# Side chains at the interface of a minibinder and a bacterial TPR protein

The target is a bacterial TPR repeat-containing protein.

Target sequence: MTSISDETHERITDLCAQGDSAAGDGDFEQALKHFKAALALIPEPTRDHQQNTWVRAAIGDMYFQLERFEDCREHFREAVHSPGGLGNPFIHLRLGQCALELGDEARAADELARAYMGGGEELFEGDDAKYLEFIQSRLKPPQDA

Starting minibinder: QTPQEILQAVKEAAAKGEAVKAKYIFLKLFVNIFPIEDPKEHEEAKRVFKEIAKILKDKWPGQ

Nothing here is measured in the laboratory: the structures and the effects on binding are all computational predictions.

## The C-terminal tail

The first step changes the binder's terminal residue, and predicted binding after Q63->A is about the same. Q63 makes a backbone-to-backbone hydrogen bond with target G126, whereas alanine only grazes that glycine. The bond seems to be worth little, as one might expect at a chain end, and the starting design stays in place.

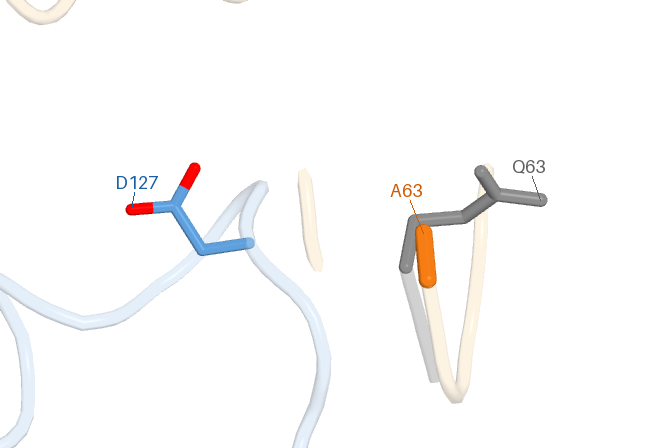
Q63->A near target D127, with the old side chain in gray, the new one in orange and the target in blue. Throughout, dashed lines are the polar contacts of just the one model drawn; the text counts only contacts that most of the models share.

## Helix 2 and its neighbors

For L27->N, in the binder's second helix, the prediction is that binding goes up sharply. Leucine and asparagine both rest against target F90. Nearby, binder K23 moves its hydrogen bond from the backbone of target G126 to that of E125, and binder F30 picks up target G119.

These small shifts hardly explain so large a gain. The target does have polar side chains close by, D61, Q65 and R94, so an amide plausibly suits this spot better than a hydrocarbon. N27 is carried forward.

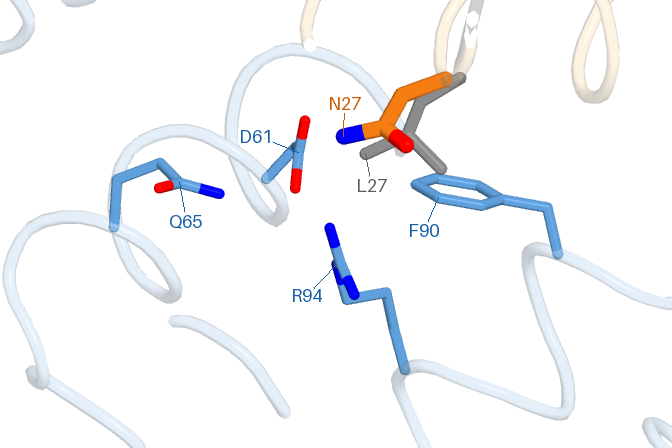
L27->N among target D61, Q65, F90 and R94.

By the model's reckoning, the variant with Y24->Q and F49->L is a weaker binder than the best design so far. Binder Y24 hydrogen-bonds to target D20 and lies against D20, A23, G24 and M62, of which glutamine keeps only A23. On helix 3, leucine at 49 holds target E122 but gives up L123.

Binder N27 gains a hydrogen bond to target D61, among other adjustments, but this evidently does not compensate. The lost bond to D20 is a reasonable suspect, although this step cannot separate the two changes. Neither is kept.

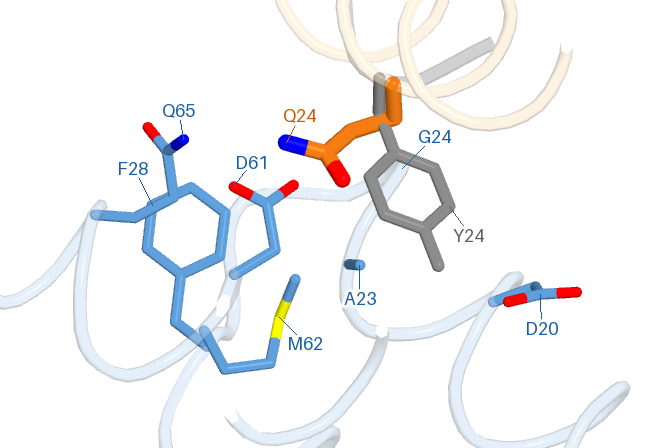
Y24->Q with target D20, A23, G24, M62 and their neighbors.

Next the binder is altered by P35->F, and its modelled grip stays much as it was. The proline has no lasting contact with the target, while phenylalanine reaches target Q50, T53, W54 and G84. Covering more surface does not by itself make a better design, and P35 stays.

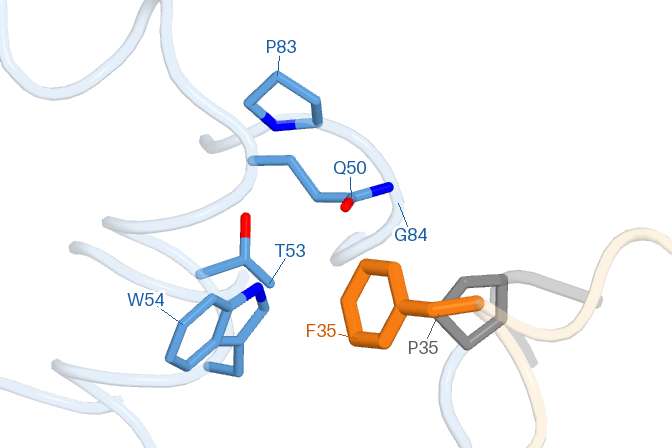
P35->F beside target Q50, T53, W54, P83 and G84.

The computed outcome of V31->F is a gain in binding. Valine touches target W54 and F90, and its backbone hydrogen-bonds to N88. Phenylalanine preserves all of that and also lies against target T53, A57, N88 and I91. The likely reading is that this largely hydrophobic pocket has more room than valine can fill. F31 joins N27 in the best design so far.

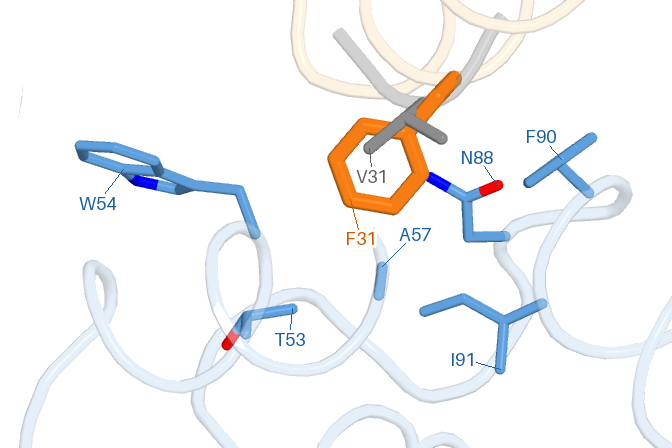
V31->F among target T53, W54, A57, N88, F90 and I91.

## The far end of helix 2

With F34->P on the binder, predicted affinity falls far below that of the best design so far. The phenylalanine lies across target G87, N88 and P89, and proline makes no persistent contact in its place. The disturbance spreads: binder F30 trades target P89 and G119 for E122, and binder Y24 loses target G24.

The change also puts a proline directly before binder P35. Consecutive prolines leave a backbone little freedom and may distort this end of the helix. The variant is set aside.

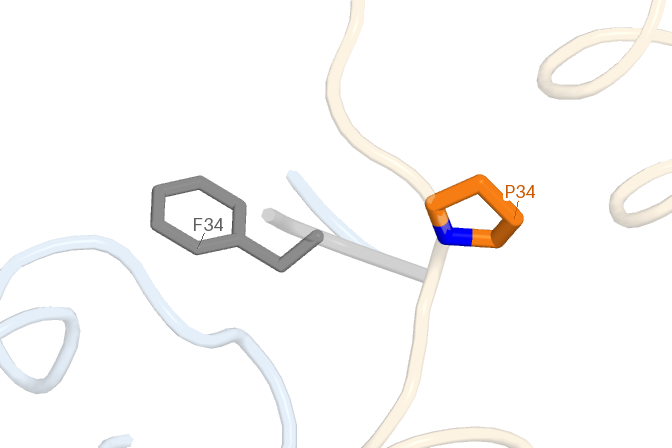
F34->P, with the old binder laid onto the new pose and no target residue close enough to draw.

When F34->P and P35->F are made together, the prediction is that binding goes up. P34 only brushes target N88, giving up most of the old ring's contacts, while the new F35 reaches target Q50 and G84. In effect, the ring and the proline have changed places.

Separately, P35->F is neutral, albeit in an earlier background, and F34->P is very harmful, so the two positions appear to be coupled. Proline may suit position 34 provided that another does not follow it, though the contacts alone do not explain the gain. Both changes are carried forward.

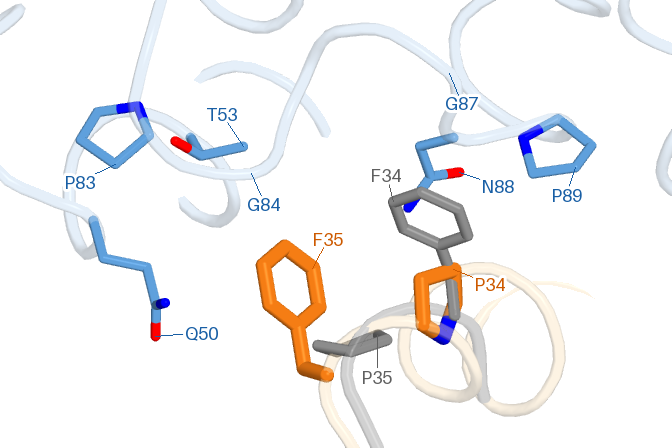
F34->P and P35->F with target Q50, T53, G84, N88, P89 and nearby residues.

## Along the face of helix 2

The model rates the variant with Y24->H and F30->A a stronger binder than the best design so far. Histidine keeps the hydrogen bond to target D20 and the packing against D20 and A23, but no longer reaches M62. At binder position 30, a ring touching target P89, G119 and L123 becomes a methyl group against F90. Binder P34 settles onto target N88 and binder K50 onto target E122, while binder K21 loses a salt bridge to target D25.

Smaller side chains may let the helices seat more comfortably, but neither change can be credited alone. Notably, histidine preserves the D20 bond that glutamine lost. Both changes are kept.

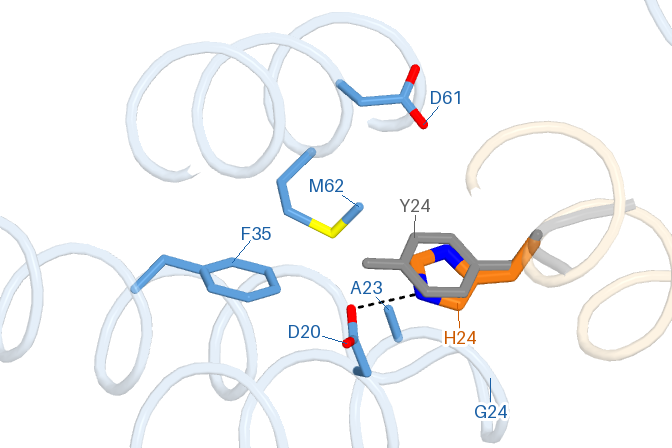
Y24->H with target D20, A23, G24, D61 and M62 among the residues shown.

Predicted binding after F35->L is about the same. Leucine lets go of target Q50 and only skims G84, so the ring's contacts look dispensable. Perhaps much of the value of F35 lies in its not being a proline next to P34. The best design so far retains F35.

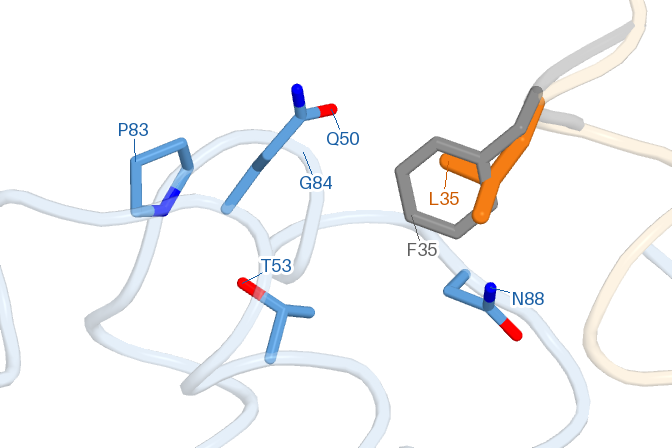
F35->L near target Q50, T53, P83, G84 and N88.

For K21->Y together with F35->Y, computed binding is flat. Tyrosine at 21 still leans on target G24 but lacks the backbone hydrogen bond that lysine made there. Tyrosine at 35 leaves target Q50 and hydrogen-bonds to N88 and the backbone of G84, while binder P34 slips off N88. New hydrogen bonds at the edge of an interface often just replace bonds to water, which may be the case here. Neither change is adopted.

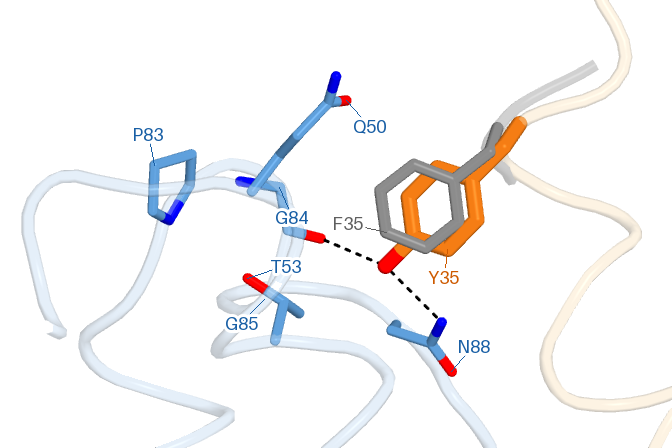
F35->Y beside target Q50, T53, N88 and the P83 to G85 stretch.

In the model, the F31->M variant is about as good a binder as the best design so far. Methionine reaches target T53, W54, A57, F90 and I91, as the ring does, and keeps the backbone hydrogen bond to N88, though it no longer packs against that residue. Taken with the valine comparison, this suggests that the pocket wants hydrophobic bulk and reach, aromatic or otherwise. F31 stays.

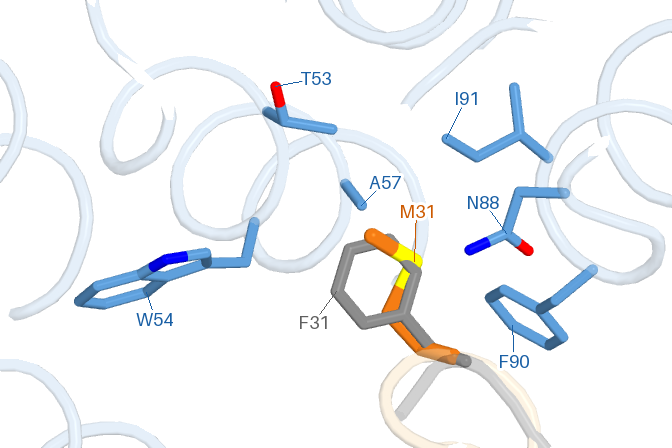
F31->M among target T53, W54, A57, N88, F90 and I91.

## The rim, the tail and helix 3

Altering the binder by Q63->M leaves its predicted hold on the target essentially unchanged. Both residues lie against target G126, and the greasier side chain finds nothing more to touch. Q63 is retained.

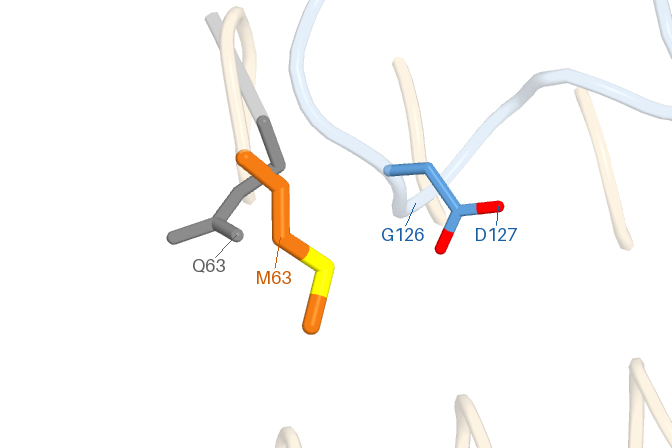
Q63->M next to target G126 and D127.

The expected outcome of K21->Y with K28->S is no real change in binding. Tyrosine again touches target G24 without the backbone hydrogen bond. Serine at 28 loses both the packing and the salt bridge that lysine made with target D20, and binder H24 shifts its packing from D20 to G24. The salt bridge appears to add little, perhaps because both charges are well served by water when apart. The pair is not carried forward.

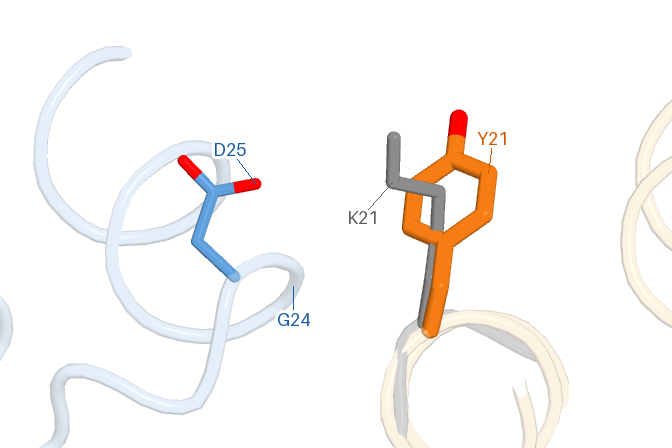
K21->Y beside target G24 and D25.

With K23->N on the binder, computed affinity roughly matches the best design so far. Lysine hydrogen-bonds to the backbone of target G126 and forms a salt bridge with D127, whereas the shorter asparagine scarcely reaches G126. Here too, a convincing-looking charge pair can go at no evident cost. K23 remains.

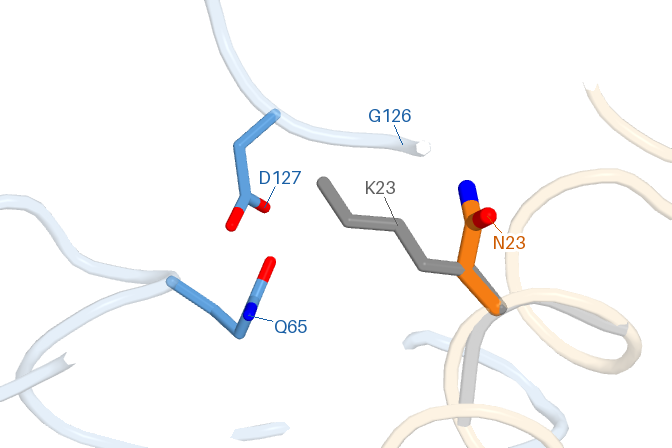
K23->N with target Q65, G126 and D127.

Modelled binding after Q63->S is much the same. Serine exchanges glutamine's contact with target G126 for glancing ones along G126 to A129, and binder P34 loses its contact with target N88. Neither shift seems to matter much, and the design keeps Q63.

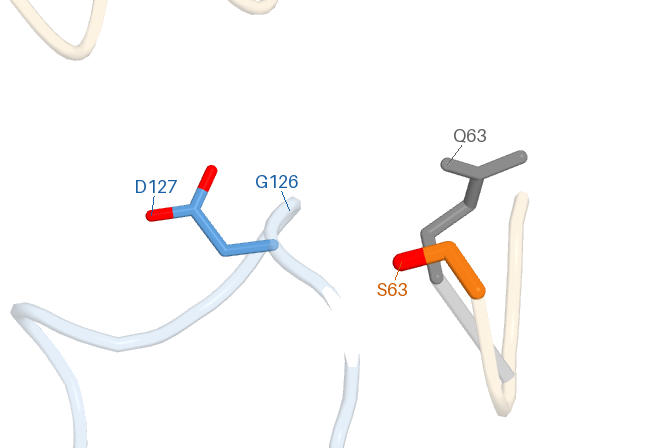
Q63->S near target G126 and D127.

The prediction for Q63->N is that binding is flat. Glutamine rests on target G126, while asparagine finds no stable partner at all. If this residue can come away without penalty, it is unlikely to be anchoring the binder. The change is not kept.

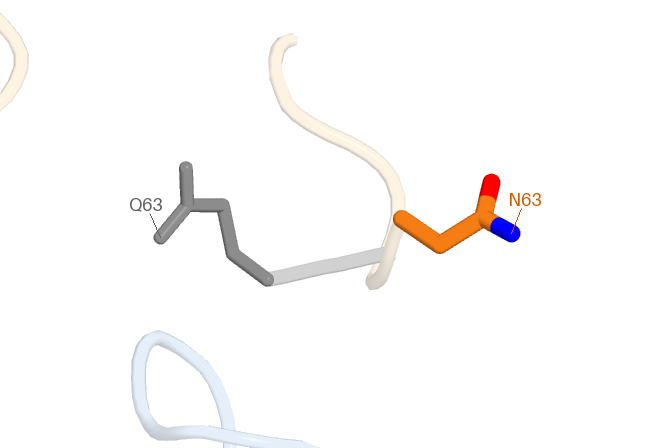
Q63->N, with the old binder superposed on the new pose and no target residue near enough to show.

By the model's estimate, the variant with F49->L and K57->R binds about as well as the best design so far. Both sit on helix 3. Leucine loses the ring's contacts with target E122 and L123, while arginine keeps lysine's contact with target E125 and adds a salt bridge to it. Binder A30 also comes off target F90.

A loss and a gain may cancel, or both may be small. The result is compatible with Y24->Q having caused the earlier drop when paired with F49->L, but does not prove it. F49 and K57 stay.

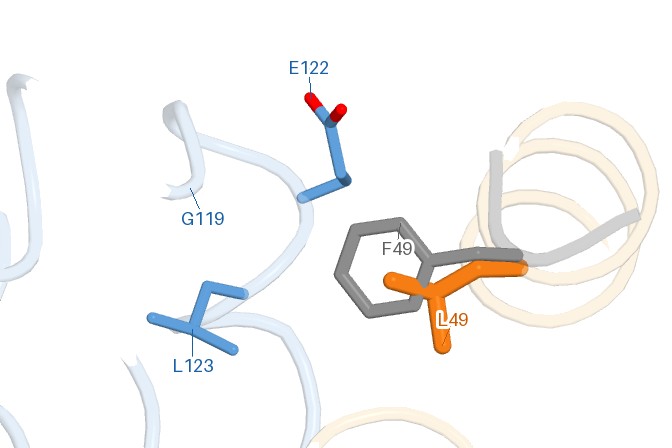
F49->L opposite target G119, E122 and L123.

The binder is altered by F35->I and Q63->N, and its predicted grip is about what it was. Isoleucine has no settled contact where phenylalanine touched target Q50 and G84, and asparagine this time rests on target G126 as glutamine does. This is further evidence that, with P34 in place, position 35 need not touch the target. Neither change is taken up.

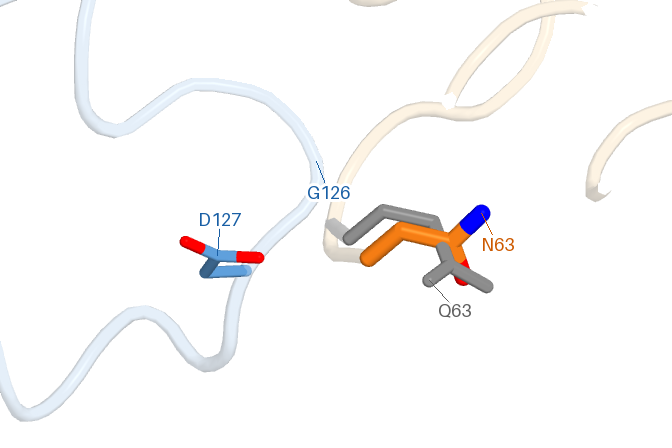
Q63->N alongside target G126 and D127.

## The interface as a whole

The best design overall is the one reached with Y24->H and F30->A. It also carries L27->N, V31->F, F34->P and P35->F, so all its changes lie in helix 2, and it is predicted to bind far better than the start.

Final sequence: QTPQEILQAVKEAAAKGEAVKAKHIFNKLAFNIPFIEDPKEHEEAKRVFKEIAKILKDKWPGQ

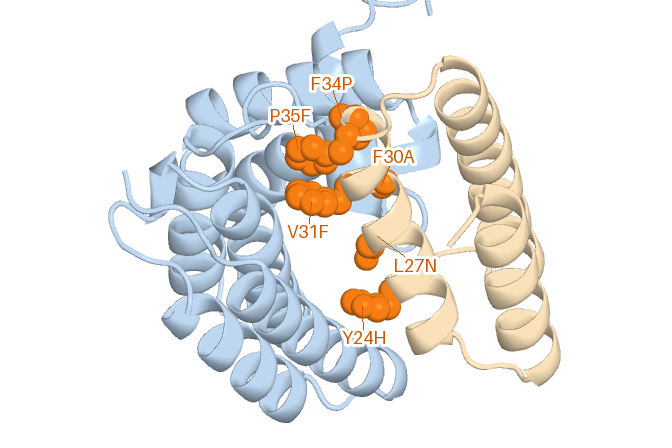
The whole final complex, with the target in pale blue, the binder in pale orange and the side chains that differ from the start as orange spheres.

The predictions favor a binder that lays helix 2 across target F90, with a large hydrophobic side chain at position 31 reaching into the pocket lined by target W54, A57, F90 and I91. Phenylalanine and methionine both serve, while valine seems too small. At binder position 27, which has polar target neighbors, they strongly prefer asparagine to leucine. At 24 they appear to favor a ring that can hydrogen-bond to target D20, and the best combination tried is histidine there with a small alanine at 30.

At the end of the helix they favor proline at 34 followed by phenylalanine, leucine, tyrosine or isoleucine. Helix 3 adds contacts with target E122, L123 and E125, though their worth is not isolated. The binder's lysines at 21, 23 and 28 and its tail residue 63 tolerate the substitutions tried, and extra polar bonds around the rim bring no net predicted gain. The things to avoid, on these predictions, are consecutive prolines at 34 and 35, and glutamine at 24 combined with leucine at 49.